# Shaping a minibinder against a Geomicrobium acetyltransferase

The surface covered by the binder lies near the C-terminus of an acetyltransferase from an unclassified Geomicrobium. It comprises parts of two helices, neighbouring strand residues and loops, and the tail of the chain. The 65-residue minibinder meets it mainly with its first helix and second strand.

Target sequence: MIRKSSRDDAEQVARLVDVVFEPHIRRWTGNAEQEERLQLIRHFFKSEANAFSYQCTDVYENNGRVEGIVVHYPGEQDEVLFKPVMEYVKAHYPSGKTDPPDKEEPSPEYYIGLLSVSAEARGQGLGTKLIEHAEREALKTTNSTALSVREDNGQAEKLYKQLGYHYKKTHKSDELVYDYLIKNLGRPQ

Starting binder sequence: MSEENKPTKIIVHRAGQKWIFDLEEYKDYDDKVVQSIVNVYKADPETDKIEIHYASGEIEIIQVK

The predicted pose of the binder on its target:
Amino acid sequence: MIRKSSRDDAEQVARLVDVVFEPHIRRWTGNAEQEERLQLIRHFFKSEANAFSYQCTDVYENNGRVEGIVVHYPGEQDEVLFKPVMEYVKAHYPSGKTDPPDKEEPSPEYYIGLLSVSAEARGQGLGTKLIEHAEREALKTTNSTALSVREDNGQAEKLYKQLGYHYKKTHKSDELVYDYLIKNLGRPQ
Amino acid sequence: MSEENKPTKIIVHRAGQKWIFDLEEYKDYDDKVVQSIVNVYKADPETDKIEIHYASGEIEIIQVK
Repeated sequence: MIRKSSRDDAEQVARLVDVVFEPHIRRWTGNAEQEERLQLIRHFFKSEANAFSYQCTDVYENNGRVEGIVVHYPGEQDEVLFKPVMEYVKAHYPSGKTDPPDKEEPSPEYYIGLLSVSAEARGQGLGTKLIEHAEREALKTTNSTALSVREDNGQAEKLYKQLGYHYKKTHKSDELVYDYLIKNLGRPQ
Repeated sequence: MSEENKPTKIIVHRAGQKWIFDLEEYKDYDDKVVQSIVNVYKADPETDKIEIHYASGEIEIIQVK
């Protein structure tokens, strides 16, 4: 069942976030170990108005287990939602490194900022279900969605192309290279 | 004579409006794209029906409500 997350999901969600965001978080923190990374993720998840907040996260739950997550929000809010994250890590991790904001102009696409499925639940189309859920949420405000995928992850990029995502541009974040992909959900007439 | 009959357009009737997905704007779309669009709108409670238009002129109708 896909549902909105709550602060009580923090322990399970943090593990799924770390799977995807570990290289970013390690760079921000000067190579913090997993437990410290999980504490940082839980801190942001339980807080409001940031890109890792429970307010931006939906979960797939199966009998008390969080088996997948999707983080999504209007792309125009990406800079605002990451600002408190960057300020916090700069203040608490002086040996870490952060990049300036990547975007200089507004993005009209609804952004899928993170998708993570537990290893135990893979092979069941759960990633597709979570993406389609985020796409239905985007329809409330816009007709397009976007996501970033590692340039060297051809398997994931093939999957997103099968779902209707198309390459728009390449960008760099925390020394990692991403392809920014966009899906058109149709136009109202 | 046999020819490839590809979808060219999807029209979704939703909340009293038409939502148009022009498949010819996609240079090399995968056949799974059509199913992905159908899945998104089929689960939307506001969707009435979905039309899939083909290069042949054939129109496939999926009644949702």

All structures and binding outcomes here are computational estimates, with no measurement behind them. Each design is compared with the parent sequence, meaning the best one so far. Replacements are always in the binder, and residues numbered above 100 belong to the target.

## Design 1: V40->A

V40, on the binder's helix, packs against target residues E132, E135, R136 and L139. With alanine there, predicted binding is reduced, and the complex cannot be modelled reliably. A lone methyl group probably fills too little of the space between these side chains. The starting sequence remains the parent.

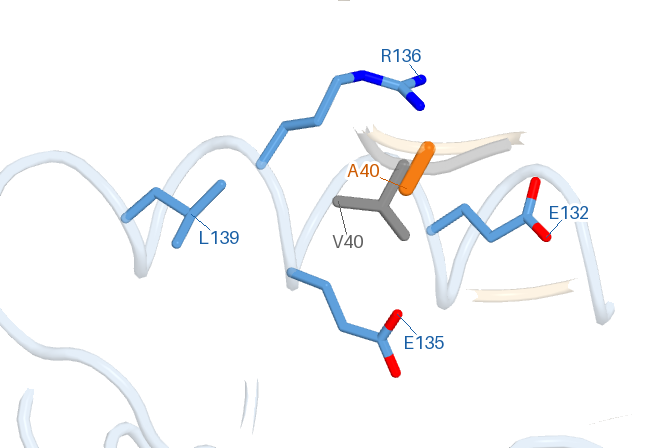
V40->A, overlaid on the parent's pose, near E132, E135, R136 and L139, with the old side chain gray, the new one orange and target residues blue. Here and below, any dashes link polar atoms that lie close in one sampled model; the text counts only contacts that most of the models share.

## Design 2: F21->K and N39->Q

F21, on the second strand, lies against the target's N184, L185 and G186, while helix residue N39 touches E132. Predicted affinity falls, and no dependable binding arrangement emerges. Putting a charge in place of a packed ring may be costly, but its effect cannot be separated from that of the longer amide. Neither replacement is kept.

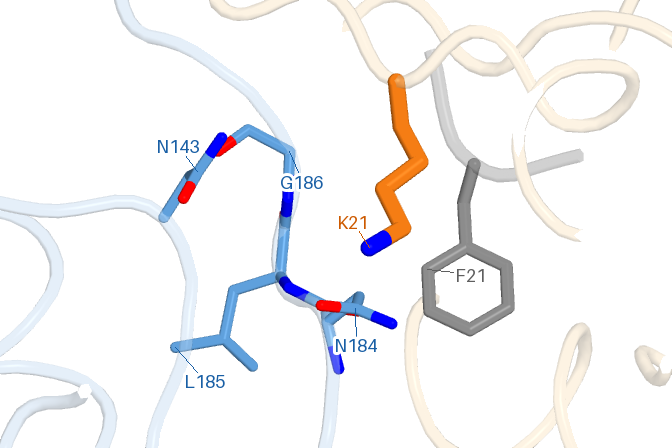
F21->K beside target residues N143, N184, L185 and G186.

## Design 3: A43->G

A43, late in the helix, rests on the target's R136. Predicted binding is greatly improved. Glycine itself only grazes R136, but binder residues N39 and V40 gain backbone hydrogen bonds to that arginine, and D44 now packs against L139. Removing the methyl group plausibly lets R136 reach the end of the helix, where exposed carbonyls suit a positive side chain. This design becomes the parent.

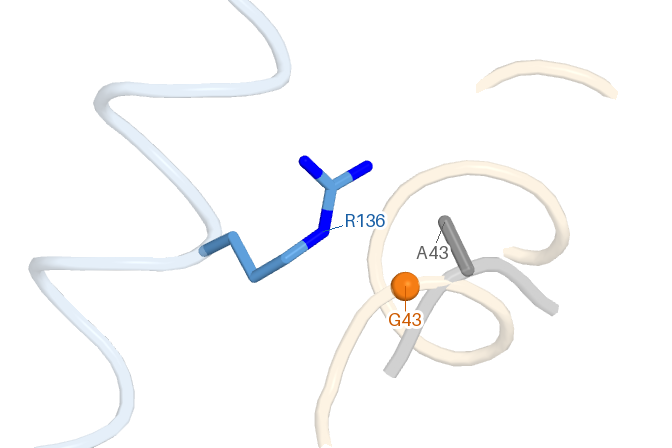
A43->G next to target residue R136.

## Design 4: R14->W and K18->R

R14, on the first strand, packs on the target's L139 and hydrogen-bonds to its backbone. K18 pairs backbone to backbone with Q189. Predicted affinity falls sharply, leaving no trustworthy model of the complex. Tryptophan is unlikely to reproduce arginine's long reach to a carbonyl, although K18->R may share the blame. The parent stands.

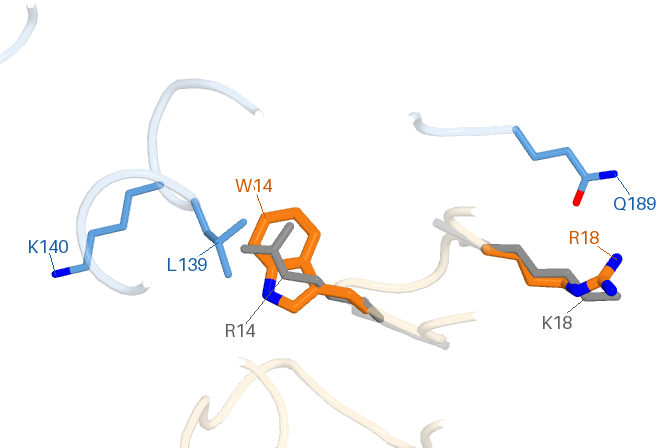
R14->W and K18->R, overlaid on the parent's pose, with target residues L139, K140 and Q189.

## Design 5: I20->T and V40->F

I20 makes a backbone pairing with the target's R187 and packs on Q189. V40 sits among E132, E135 and R136. The pair leaves predicted binding much reduced and the binder's placement uncertain. Phenylalanine may overfill the valine's niche, and threonine offers Q189 less nonpolar surface; either could be responsible. Both are discarded.

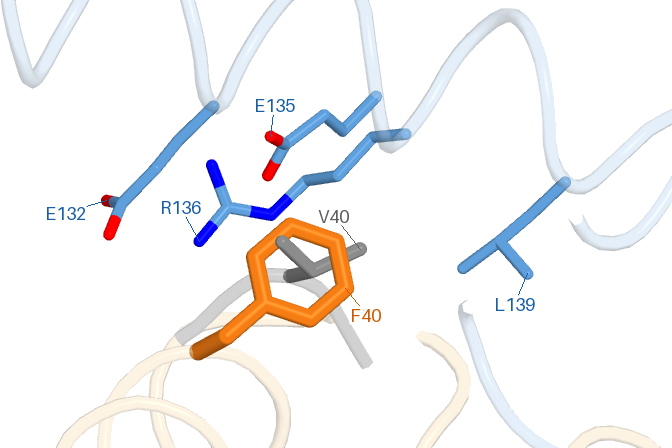
V40->F among target residues E132, E135, R136 and L139.

## Design 6: K18->N and V33->H

K18 contacts the target's Q189 through its backbone. V33, on the helix, has a backbone hydrogen bond with Q162 and packs on G164. Here predicted affinity rises. Both backbone links survive, N18 adds a hydrogen bond and packing with Q189, and H33 extends to L163, although binder W19 loses touch with N143. A short amide suits a glutamine partner and a ring covers more surface, so either may contribute. Both enter the parent sequence.

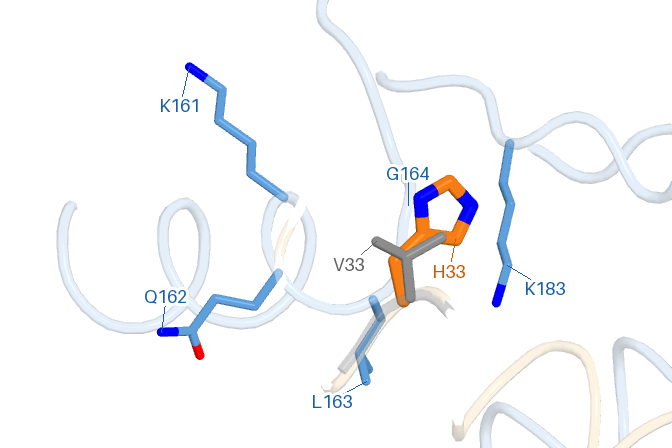
V33->H beside the target's K161 to G164 and K183.

## Design 7: I37->V and N39->R

I37, on the helix, only brushes the target's K183 and N184. N39 packs on and hydrogen-bonds to E132, while its backbone binds R136. Predicted binding is essentially unchanged. R39 forms a salt bridge with E132; binder S36 also gains a hydrogen bond to E132, and Y41 packs on L185. However, V40 loses contact with L139. Gains and losses may cancel, and exposed salt bridges often add little because water competes for both charges. The parent is retained.

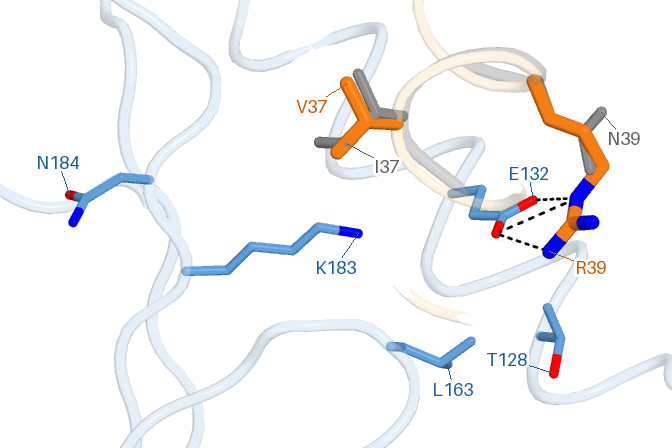
N39->R and I37->V with target residues including E132, L163, K183 and N184.

## Design 8: K32->N

K32, early in the helix, packs against the target's Q162. Predicted affinity falls with this replacement. Asparagine still touches Q162, but farther along the binder D44 loses its contact with L139. Asparagine favors helices less than lysine does and might shift how the helix sits, though the local contacts do not explain the loss. K32 stays.

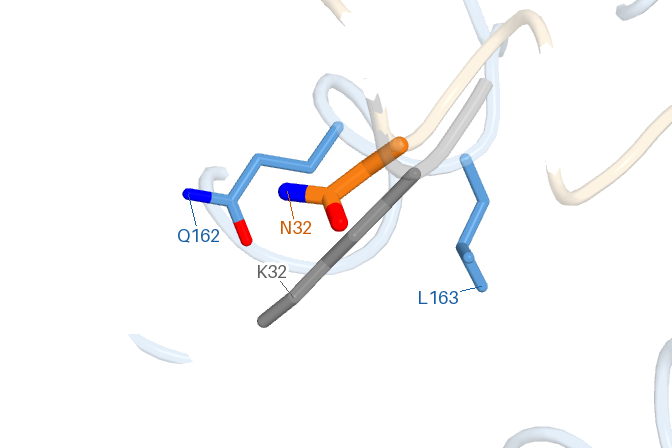
K32->N beside target residues Q162 and L163.

## Design 9: N18->H and V40->T

N18 engages the target's Q189 through both backbone and side chain. V40 packs among E132, E135, R136 and L139. Predicted binding is strongly reduced, and no convincing complex is found. Threonine has valine's shape but brings a hydroxyl into a packed site, while histidine may miss the amide's hydrogen bond. The two effects are not separable, and the parent stands.

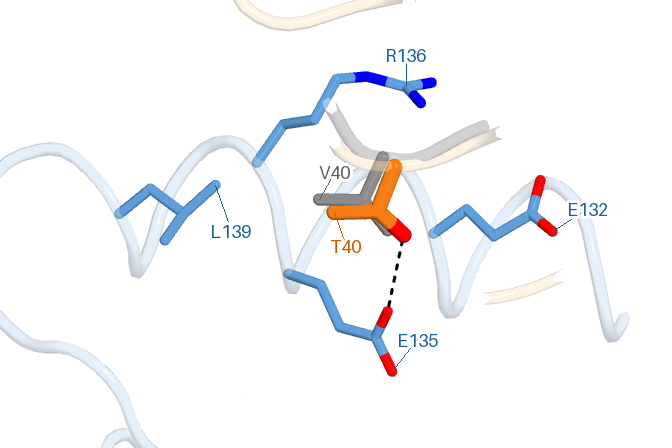
V40->T among target residues E132, E135, R136 and L139.

## Design 10: F21->L and I37->V

F21 now packs on the target's L185 and G186, and I37 lightly touches K183 and N184. Together these replacements improve predicted binding. L21 rests on N184, and V37 skims K183 and L185. Elsewhere, binder W19 regains N143, Y41 hydrogen-bonds to N143, and S36 takes over from N39 in hydrogen-bonding to E132.

Smaller hydrophobic side chains may let the binder settle more comfortably. I37->V also appears in design 7 without a net gain, but with a different partner, so neither replacement can take sole credit. Both are carried forward.

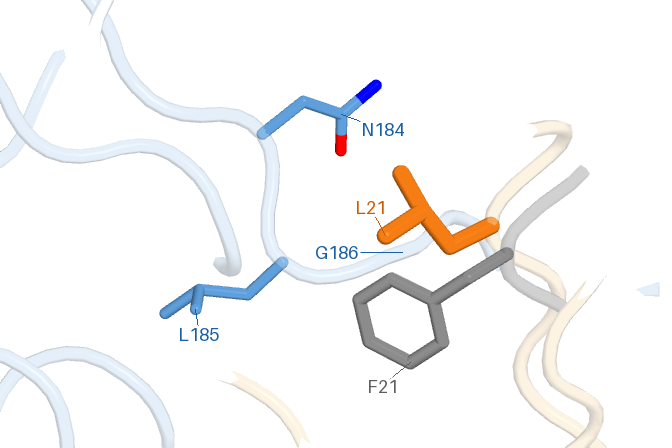
F21->L against target residues N184, L185 and G186.

## Design 11: K27->P

K27 lies in a binder loop and has no persistent contact with the target. Predicted affinity stays about level. Proline makes no steady contact either, and the hydrogen bond from binder Y41 to N143 disappears. The loop apparently accepts a rigid residue without benefit, so K27 is retained.

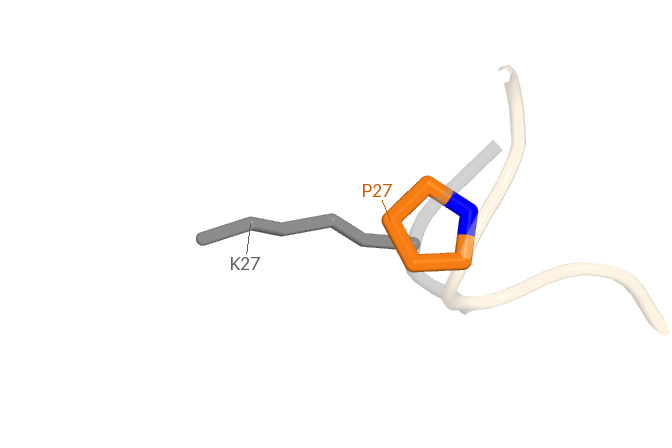
K27->P, with no target residue near enough to be drawn.

## Design 12: N39->F and D44->F

N39 binds the target's R136 through its backbone, and D44, in the loop after the helix, packs on R136 and L139. Predicted affinity drops steeply, and the binder has no well-defined position. Aromatic rings may crowd the helix end, and removing aspartate takes away a negative charge near R136. Neither replacement is adopted.

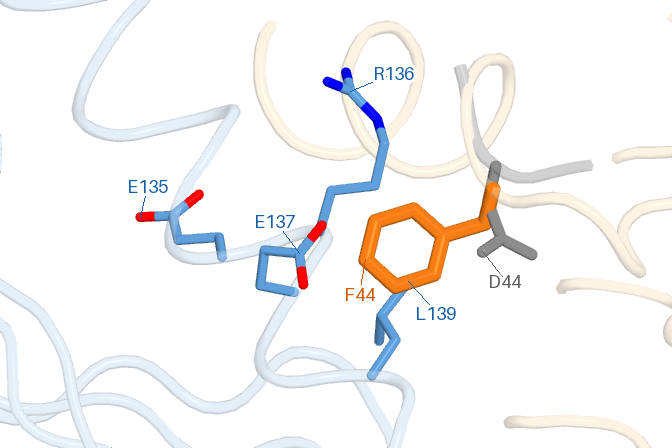
D44->F, overlaid on the parent's pose, near target residues E135, R136, E137 and L139.

## Design 13: I20->V

I20 pairs with the backbone of the target's R187 and packs on Q189. Valine leaves predicted binding effectively unchanged and preserves both contacts. It too is nonpolar, β-branched and well suited to a strand, so isoleucine's extra carbon seems dispensable. With no gain, the parent keeps I20.

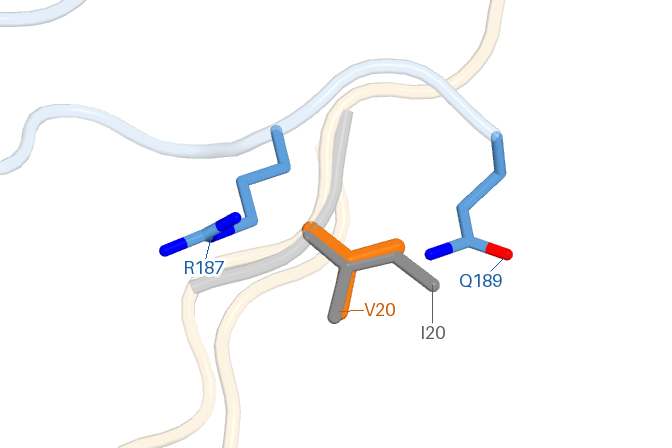
I20->V beside target residues R187 and Q189.

## Design 14: D28->G

D28 is a binder loop residue with no lasting target contact. Predicted binding is reduced. Glycine also stays clear of the target, and binder Y41 loses its hydrogen bond to N143. That same bond is lost without penalty in design 11, so the contacts do not account for the result. A looser loop is one possible cause. D28 stays.

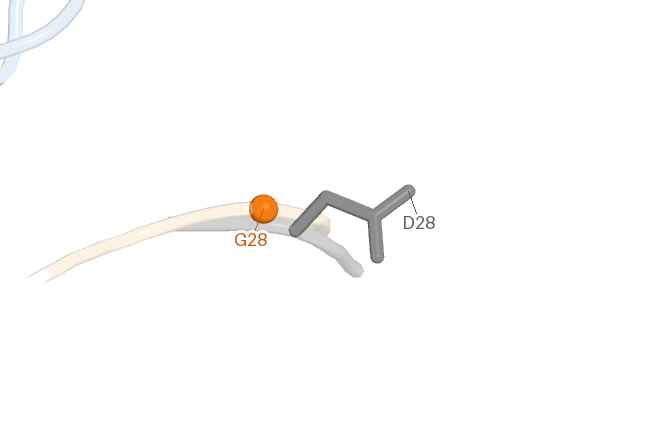
D28->G, with no target residue close enough to appear.

## Design 15: N39->Y

N39 sits near the target's E132 and binds R136 through its backbone. Predicted affinity falls a long way, and no reliable complex is obtained. This single replacement suggests that N39->F could have been enough to spoil design 12. Since the long but flexible arginine is tolerated in design 7, rigid aromatic bulk is a likelier problem than length. The parent stands.

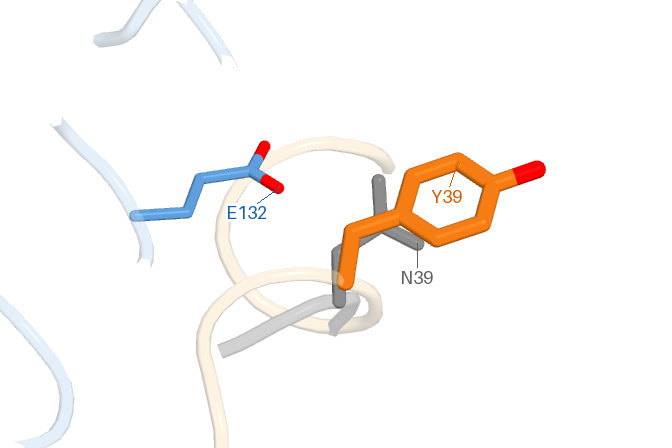
N39->Y, overlaid on the parent's pose, near target residue E132.

## Design 16: Q17->S and V37->S

Q17, on the second strand, only grazes the target's P188, as V37 does K183 and L185. Predicted binding is greatly reduced. The serines still brush P188 and K183, but contacts shift elsewhere. Binder W19 gains L139 and Y26 hydrogen-bonds to the backbone of N184, while the R14–L139 and Y41–N143 hydrogen bonds and L21's packing on N184 are lost. Position 37 may need a hydrophobic side chain to support the binder's fold, though Q17->S could also contribute. Both are discarded.

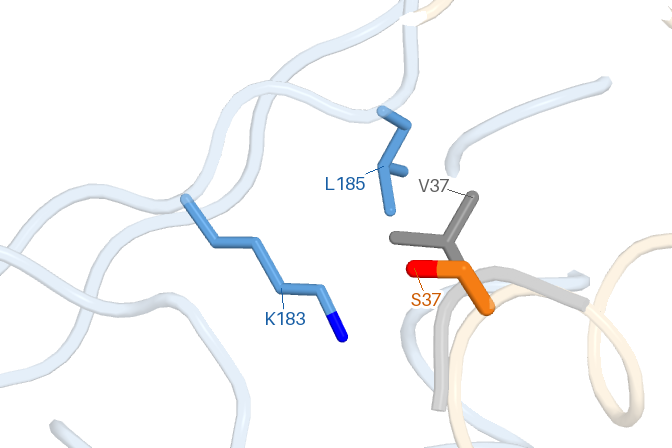
V37->S near target residues K183 and L185.

## Design 17: R14->K and S36->Q

R14 packs on the target's L139 and binds its backbone. S36, on the helix, hydrogen-bonds to E132 and K183 and packs on L163. Predicted affinity falls substantially. K14 loses the hydrogen bond and scarcely reaches L139. Q36 packs on E132 and L163 and bonds to E135, giving up serine's hydrogen bonds. Lysine's shorter reach and glutamine's extra bulk are both plausible causes, and the parent is retained.

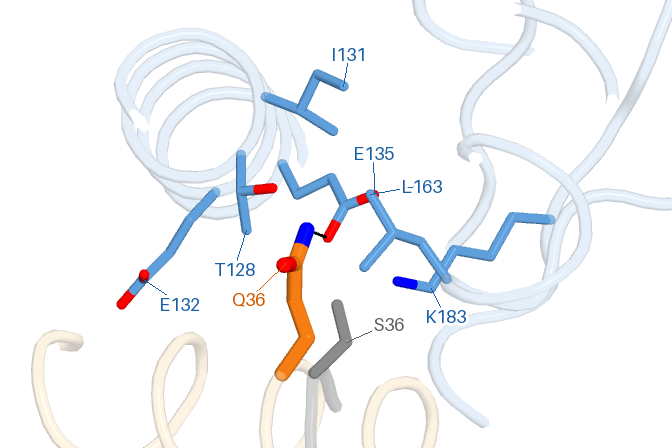
S36->Q among target residues including E132, E135, L163 and K183.

## The resulting binder

Design 10 is the best overall. It carries K18->N, F21->L, V33->H, I37->V and A43->G, has a confidently modelled interface, and is predicted to bind far better than the starting sequence.

Final binder sequence: MSEENKPTKIIVHRAGQNWILDLEEYKDYDDKHVQSVVNVYKGDPETDKIEIHYASGEIEIIQVK

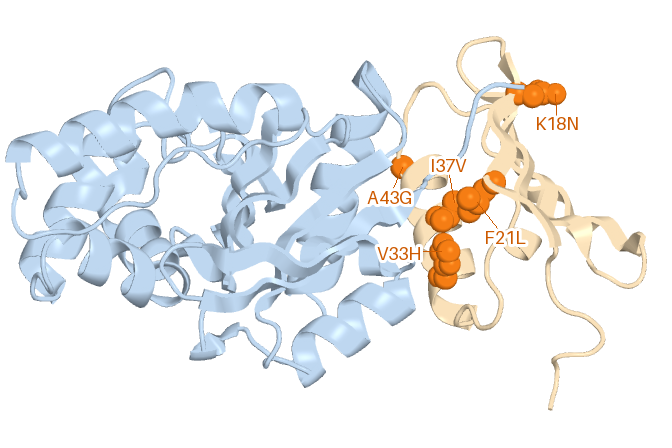
The final complex, with the target pale blue, the binder pale orange and side chains that differ from the start shown as orange spheres.

## What this target wants from a binder

Along the target's helix from E132 to L139, the predictions favor a close fit. Valine at binder position 40 supplies compact nonpolar packing, and glycine at 43, the only replacement shown to help on its own, appears to give R136 access to the binder's backbone. The favored design also has a small hydroxyl side chain at 36 for E132 and K183, with R14, Y41 and D44 gathered around L139. K32 and H33 cover the target's Q162 to G164.

At the target's tail, the predictions favor a strand that pairs with R187 and Q189, with a short amide at binder position 18, W19 against P188, and isoleucine or valine at 20. Leucine at 21 and valine at 37 are favored as a pair.

The predictions argue against alanine at 40, aromatic rings at 39, asparagine at 32 and glycine at 28. Replacing R14, S36 or D44, charging position 21, putting serine at 37, or making position 40 bulky or polar also looks risky, although each of these is tested only alongside another replacement.